# Nanobody swaps against an anti-sigma factor antagonist

The target was an anti-sigma factor antagonist from Chloroflexota.

Target sequence: MMIETIHLKRCDLLTVKGRFDSNTSPDLEKALRASMDAGVYRIVLDMEGVEFFGSAAIRVLIATYKECRRWNRGDVLLARVPERIQRVFDIAGIAPLVKMYDDPVVAVGSF

Starting nanobody, numbered sequentially along the chain: QVQLVESGGGLVQAGGSLRLSCAASGFTYERLKMHWYRQAPGKEREWVAAILFFIGGTHYADSVKGRFTISRDNAKNTVYLQMNSLKPEDTAVYYCNVEGFDDSSDVYPYWGQGTQVTVSS

A model of the two together, with the target as the first chain:
Amino acid sequence: MMIETIHLKRCDLLTVKGRFDSNTSPDLEKALRASMDAGVYRIVLDMEGVEFFGSAAIRVLIATYKECRRWNRGDVLLARVPERIQRVFDIAGIAPLVKMYDDPVVAVGSF
Amino acid sequence: QVQLVESGGGLVQAGGSLRLSCAASGFTYERLKMHWYRQAPGKEREWVAAILFFIGGTHYADSVKGRFTISRDNAKNTVYLQMNSLKPEDTAVYYCNVEGFDDSSDVYPYWGQGTQVTVSS
Repeated sequence: MMIETIHLKRCDLLTVKGRFDSNTSPDLEKALRASMDAGVYRIVLDMEGVEFFGSAAIRVLIATYKECRRWNRGDVLLARVPERIQRVFDIAGIAPLVKMYDDPVVAVGSF
Repeated sequence: QVQLVESGGGLVQAGGSLRLSCAASGFTYERLKMHWYRQAPGKEREWVAAILFFIGGTHYADSVKGRFTISRDNAKNTVYLQMNSLKPEDTAVYYCNVEGFDDSSDVYPYWGQGTQVTVSS
């Protein structure tokens, strides 16, 4: 499992790889919290390398999404969501809430 | 092995109430969404209600809105359908359907065997 944060002019870009279960999702939460604690509420999550995104990780995503959207100060955008994980997000009802992009450059550019 | 068992069906007079249960066991994966469907003899299976496990929210077919309520008890791994103001056209076999995903992120449906609801006029 790997998380890399790149601090861009208008947002943070987080590249995440590997498996996000109940044991590894706290690291995802810490990385996202670090961005928000630094005052960055515009976040792009590049998910191309994600092999598994379990219930704990989904709860972290939803919580971060809600926090970033408070007072219209930002958003959480997803890029390159693997097809199997996209189907999970569709059935869970997440897809209407969190914007998804094929290209992380486009997601960054949308801020 | 995953099993879904519906219960609570039976014979009831029009205007009456029933509560259906869908008890789940053997899950080694996460649940995303649960539906109730029903099928009357000689008709296609029709969707009745749904509950979303992560973001919350309940949804109902127009024919049951205001009369049926879907709910869940996480401690018992059970989803309920409270059916009030029952009509003869509610007569059907009621099925629960759970959509979940495993540790390979594969999504697959599970179906119960159904419980008969009969509403007499």

All structures and binding outcomes here came from computed predictions, not measurements.

## Trial 1: F54S and F101W

With F54S in CDR2 and F101W in CDR3, predicted binding was much weaker than for the starting nanobody. Phe54 had rested against target Ser55, Ile58, Arg59, Ile62 and Ala92, and Phe101 against target Val88. The variant could not be docked reliably. Serine may have offered too little hydrophobic surface, or tryptophan too much bulk.

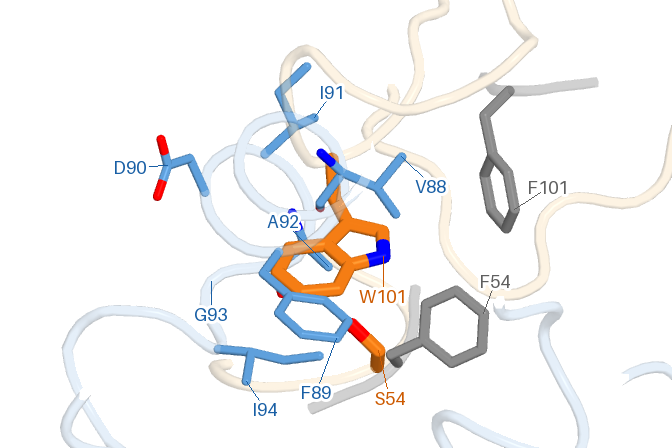
F54S and F101W overlaid on the earlier pose near target Val88, Ile91 and Ala92, with old side chains gray, new ones orange and target residues blue. Here and below, any dashes link polar atoms that lie close in one sampled model; the text goes by what most predictions agree on, which may be fewer bonds.

## Trial 2: F54I

F54I alone was expected to enhance affinity greatly. Isoleucine kept the packing on target Ser55, Ile58 and Ala92, gave up Ile62, and made a backbone hydrogen bond with Arg59. Binder Ile55 gained contact with target Ala92 and Ile94, and binder Glu30 a backbone hydrogen bond with target Ser55. A compact, branched side chain probably let the loop settle against this helical surface better than a ring did. This became the parent sequence.

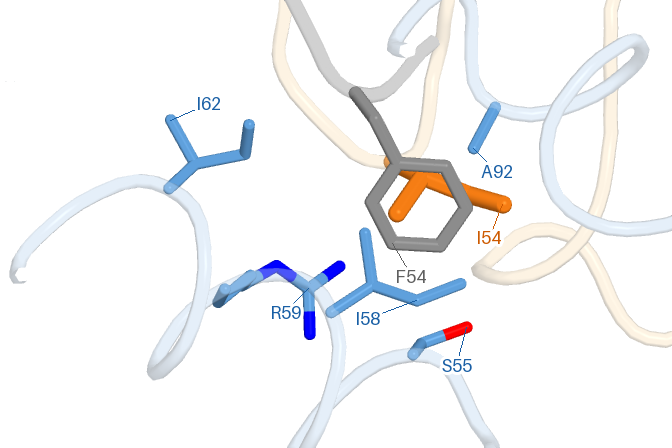
F54I beside target Ser55, Ile58, Arg59, Ile62 and Ala92.

## Trial 3: S105D and Y108V

The CDR3 swaps S105D and Y108V were expected to help. Ser105 had simply leaned on target Arg84. Asp105 formed a salt bridge with target Arg19, packed on Phe52 and made a backbone hydrogen bond with Arg84, while neither residue at 108 held a lasting contact. Binder Leu32 also reached target Ile91, although Glu30 and Ile54 lost their backbone hydrogen bonds.

An acid between two target arginines was the likelier source of the gain, but it was not tested alone. Both swaps were carried forward.

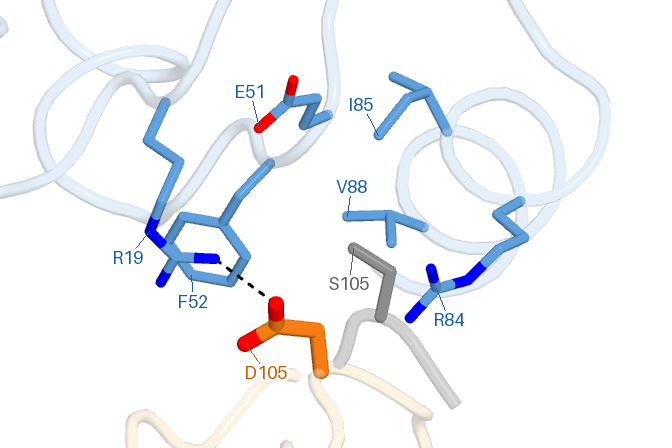
S105D with target Arg19, Phe52 and Arg84.

## Trial 4: L52S and V107A

Combining L52S in CDR2 with V107A in CDR3 made predicted binding far weaker. Leu52 had grazed target Ile91, Ala92 and Gly93, and Val107 had packed on Ile91. Neither smaller replacement stayed in contact. The nanobody shifted, gaining hydrogen bonds from Asp102 to target Ser55 but losing the Phe101 packing and the Asp105 salt bridge. Removing hydrophobic surface around target Ile91 may have unseated it.

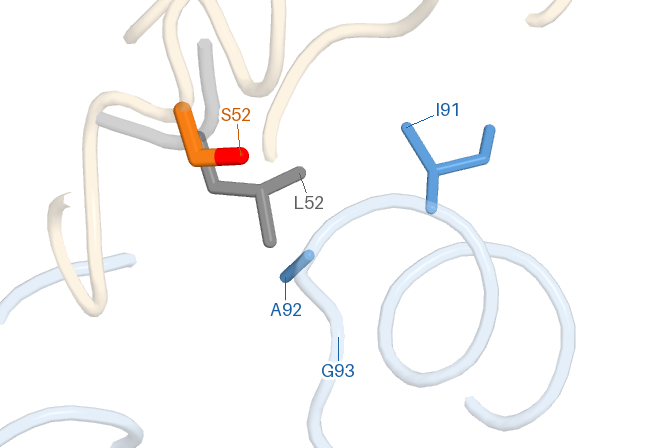
L52S near target Ile91, Ala92 and Gly93.

## Trial 5: L52G and E99Q

L52G with the CDR3 swap E99Q was expected to hurt. Gln99 lay against target Ile91 just as glutamate had, but Gly52 lost leucine's light touch on target Ile91, Ala92 and Gly93. The missing side chain or a more flexible CDR2 could have been responsible, as could the lost charge at 99.

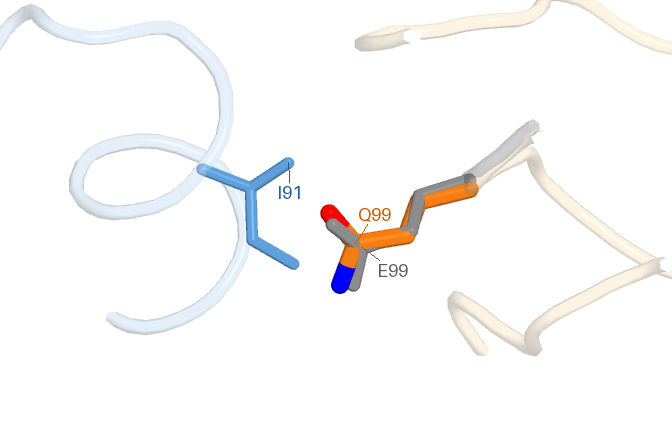
E99Q next to target Ile91.

## Trial 6: I54V and D105L

Predicted binding was weaker with I54V and D105L. The shorter Val54 still met target Ser55 and Ile58 but no longer Arg59. Leu105 packed on target Phe52, Arg84 and Ile85, without aspartate's salt bridge to Arg19 or its backbone hydrogen bond. The added hydrophobic contact apparently did not make up for these losses.

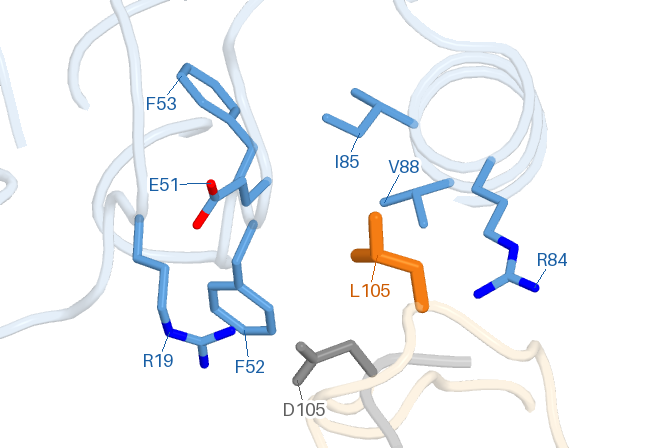
D105L among target Arg19, Phe52, Arg84 and Ile85.

## Trial 7: L32N and F101M

L32N in CDR1, together with F101M, was expected to reduce affinity sharply. Leu32 had covered target Ile91, and Phe101 had spanned target Phe52 and Val88. No dependable complex emerged. A polar amide and a flexible chain were both plausibly poor substitutes on these hydrophobic surfaces.

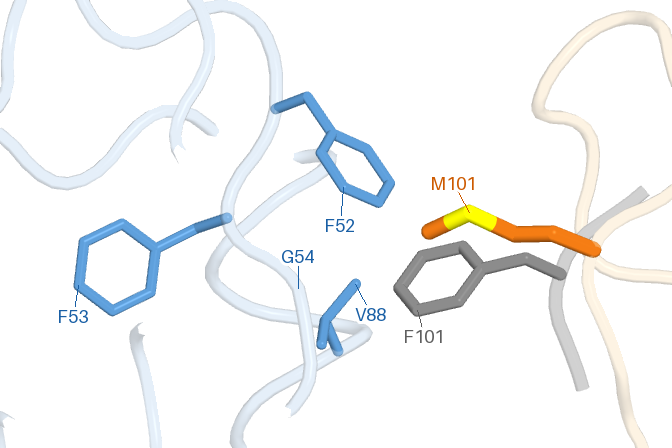
F101M superimposed on the parent pose near target Phe52, Gly54 and Val88.

## Trial 8: I54P

The single swap I54P left predicted binding much weaker. Ile54 had sat on target Ser55, Ile58 and Arg59, whereas the proline variant had no trustworthy placement. Proline restricts the backbone and has less reach, so it may have distorted CDR2 while also removing packing.

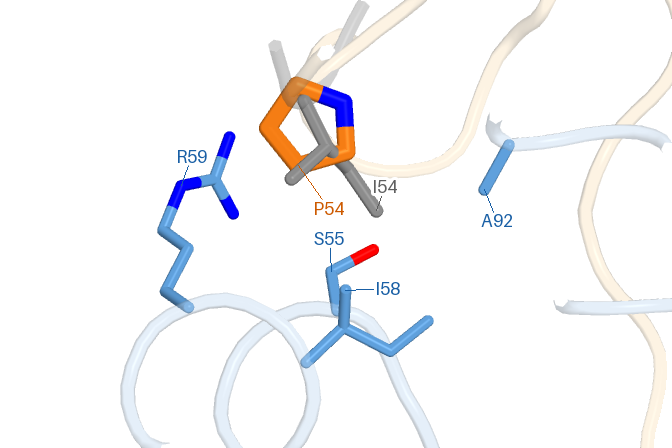
I54P overlaid on the parent pose beside target Ser55, Ile58 and Arg59.

## Trial 9: V107M

V107M was expected to hurt. Methionine kept valine's contact with target Ile91 and added Val88, but binder Ser104 lost its backbone hydrogen bond to target Arg84, and Asp106 lost its salt bridge to the same arginine. The longer side chain may have nudged CDR3 away from its polar partner.

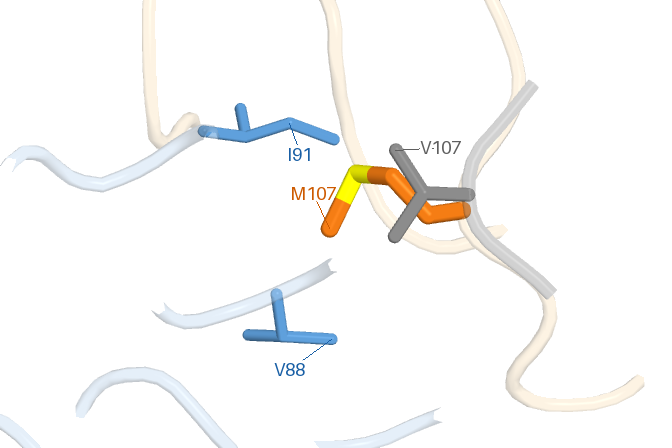
V107M against target Val88 and Ile91.

## Trial 10: L52V and E99I

For L52V plus E99I, predicted binding was weaker. Val52 packed on target Ala92, where leucine had only brushed Ile91, Ala92 and Gly93. Ile99 took over glutamate's contact with target Ile91. These contacts did not explain the decline.

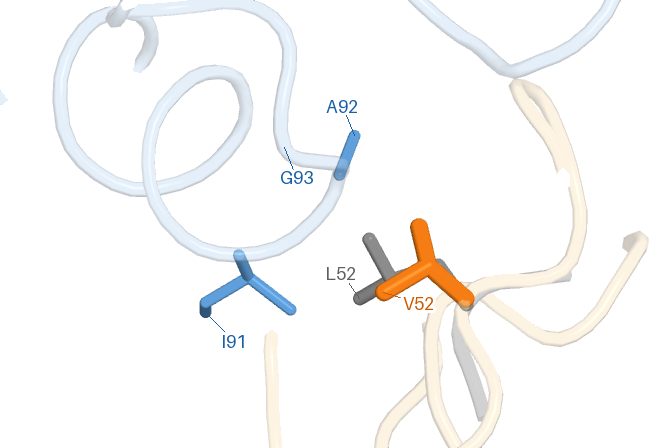
L52V beside target Ile91, Ala92 and Gly93.

## Trial 11: Y29H and E99Y

Y29H in CDR1 and E99Y in CDR3 were expected to enhance affinity. Tyr29 had made no consistent contact, but His29 packed on target Phe52. Tyr99 stayed on target Ile91, perhaps covering it better with a ring than glutamate could. Binder Leu32 gained target Ala92, and backbone hydrogen bonds linked binder Glu30 to target Ser55 and binder Phe53 to target Arg59. Either swap could have driven the gain, and both entered the parent sequence.

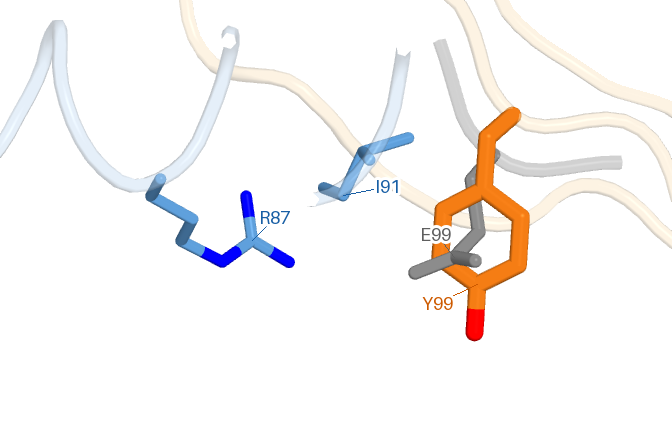
E99Y near target Arg87 and Ile91.

## Trial 12: E30W

Predicted binding became far weaker with E30W in CDR1. Glu30 had made a backbone hydrogen bond with target Ser55 and a salt bridge with Arg59, while tryptophan merely lay against Ser55. Binder His29 also left target Phe52, and binder Phe53 lost its hydrogen bond. A bulky, uncharged ring probably fitted this polar spot badly and disturbed its neighbors.

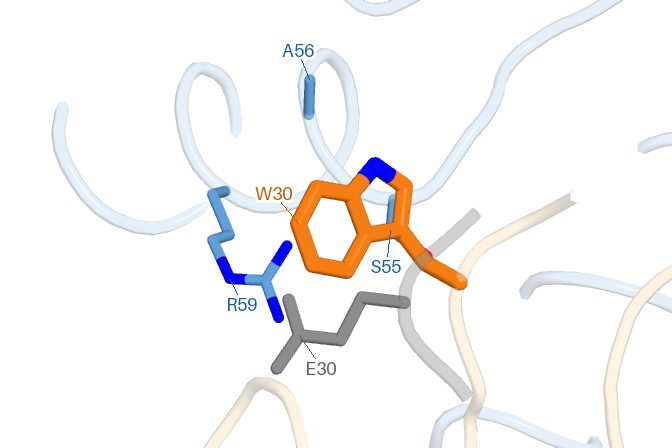
E30W with target Ser55, Ala56 and Arg59.

## Trial 13: L32V and D105V

Together, L32V and D105V were expected to hurt considerably. Val32 retained leucine's contacts with target Ile91 and Ala92. Val105 touched target Phe52 and Arg84 but gave up the Arg19 salt bridge and the backbone hydrogen bond, and binder His29 again left target Phe52. As with D105L, losing the acid was a plausible cause, though the companion swap may have contributed.

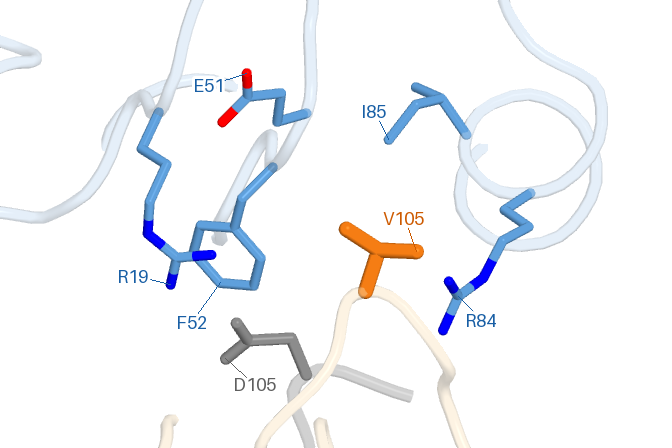
D105V among target Arg19, Phe52 and Arg84.

## Trial 14: L32V and V107Q

Pairing L32V with V107Q gave much weaker predicted binding. In the parent sequence, Leu32 packed on target Ile91 and Ala92, while Val107 packed on target Val88 and Ile91 and made a backbone hydrogen bond with Arg87. The variant's position was uncertain. Val32 had allowed a defined complex in the previous trial, which cast suspicion on the longer, polar glutamine.

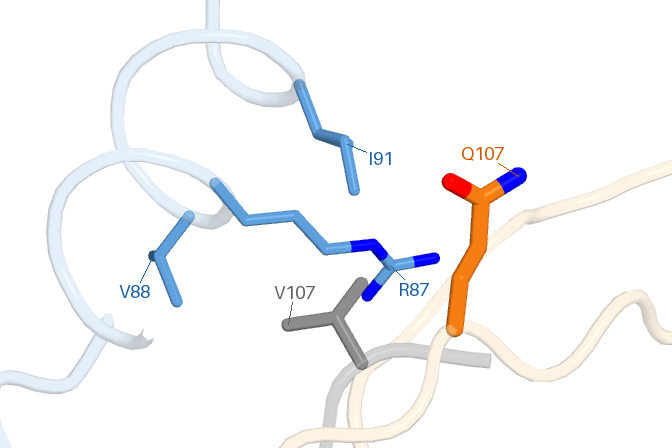
V107Q superimposed on the parent pose near target Arg87, Val88 and Ile91.

## Trial 15: L32P and S104H

L32P with the CDR3 swap S104H was expected to reduce affinity severely. No reliable model showed what became of the Leu32 packing on target Ile91 and Ala92, or of the backbone hydrogen bond between binder Ser104 and target Arg84. Proline could have bent CDR1, or histidine could have crowded the arginine.

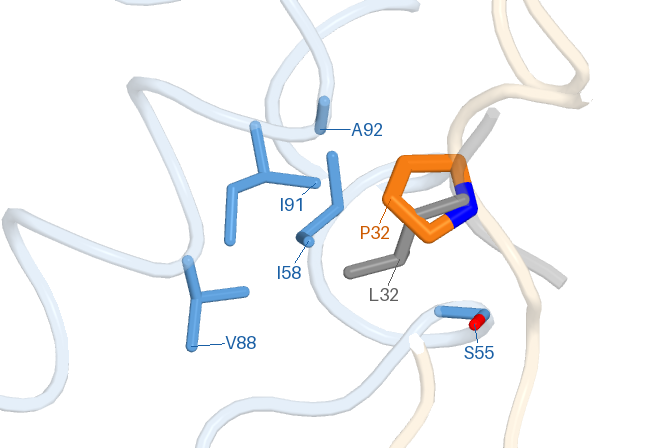
L32P overlaid on the parent pose near target Val88, Ile91 and Ala92.

## Trial 16: E30D and R31P

Predicted binding was stronger with E30D and R31P in CDR1. Asp30 kept the backbone hydrogen bond with target Ser55 but not glutamate's salt bridge to Arg59, and binder Phe53 lost its hydrogen bond to that arginine. Pro31 just brushed target Ser55, where Arg31 had had no stable partner.

The contacts alone did not account for the gain. Proline may have stiffened the loop, or removing a positive charge may have suited the arginine-rich site. Both swaps were kept.

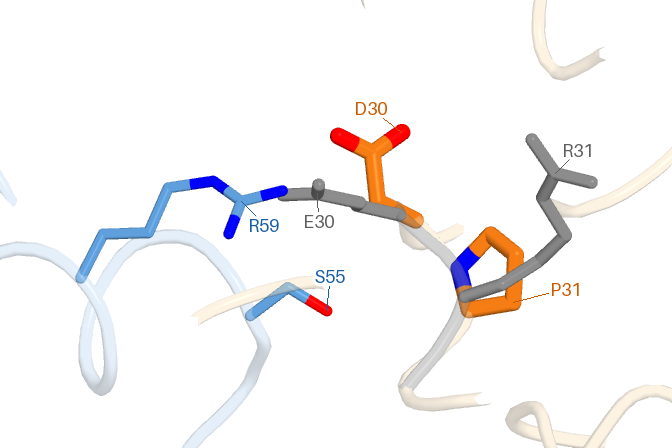
E30D and R31P beside target Ser55 and Arg59.

## Trial 17: I54G

I54G was expected to hurt badly. Binder Gly54 only skimmed target Ser55, Ile58 and Arg59, all of which isoleucine had packed against. Backbone hydrogen bonds rearranged nearby, and binder Leu32 traded target Ala92 for Val88. The result suggested that position 54 needed a side chain to fill the space against the helix.

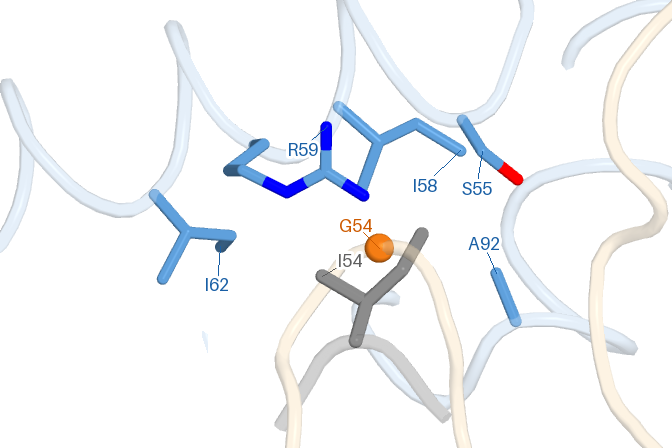
I54G near target Ser55, Ile58 and Arg59.

## Trial 18: F101L and D106Q

With F101L and D106Q in CDR3, predicted binding was far weaker. Leu101 kept target Gly54 and Val88 but lost Phe52, and Gln106 lost aspartate's slight contact with target Arg84. New hydrogen bonds appeared, but the Asp105 salt bridge and the backbone hydrogen bond from Val107 to target Arg87 disappeared. Losing either the ring or the charge may have loosened the loop.

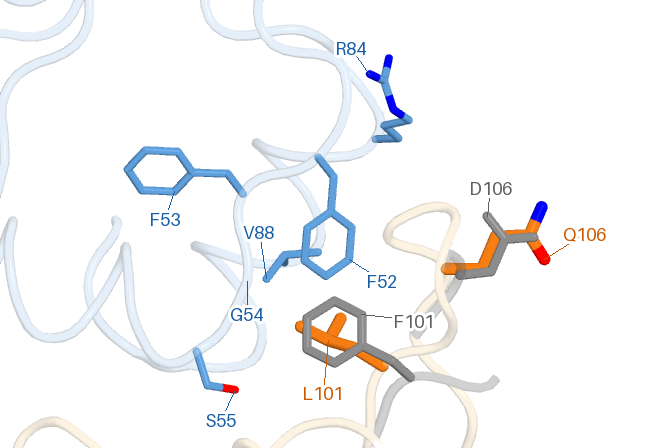
F101L and D106Q with target Phe52, Gly54, Arg84 and Val88.

## The resulting design and what the target wants

The best design came from trial 16 and carried Y29H, E30D, R31P, F54I, E99Y, S105D and Y108V. Its interface was modelled with confidence, and its predicted binding was much stronger than that of the starting nanobody.

Final sequence: QVQLVESGGGLVQAGGSLRLSCAASGFTHDPLKMHWYRQAPGKEREWVAAILFIIGGTHYADSVKGRFTISRDNAKNTVYLQMNSLKPEDTAVYYCNVYGFDDSDDVVPYWGQGTQVTVSS

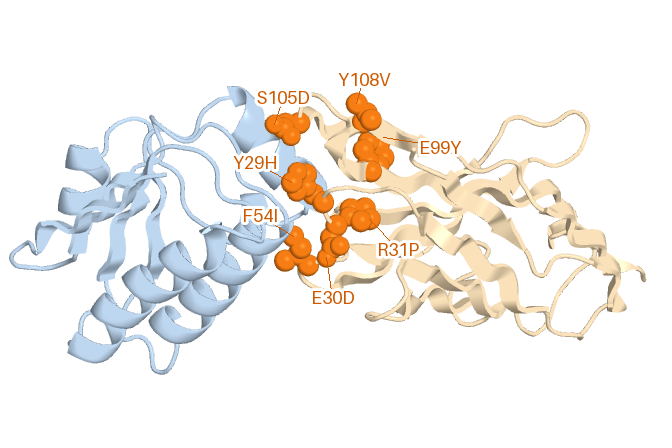
The whole final complex, with the target pale blue, the binder pale orange and side chains that differ from the start as orange spheres.

The predictions favored a medium-sized, branched hydrophobic residue at binder position 54, against target Ser55, Ile58 and Arg59. Isoleucine beat phenylalanine, glycine and proline in single swaps. They also favored surrounding target Ile91 with binder Leu32, Lys33, Tyr99 and Val107, and covering target Phe52 with the rings of binder His29 and Phe101. Much of that evidence came from paired swaps.

At the polar edges, the preferred designs had aspartate at 105 for target Arg19 and an acidic residue at 30 near target Ser55. Binder framework Arg72 remained close to target Arg59, a possible repulsion that went untested.

The predictions argued against tryptophan at 30 and methionine at 107. More tentatively, they disfavored replacing Leu32, Leu52 or Phe101, and trading the charge at 105 for hydrophobic packing.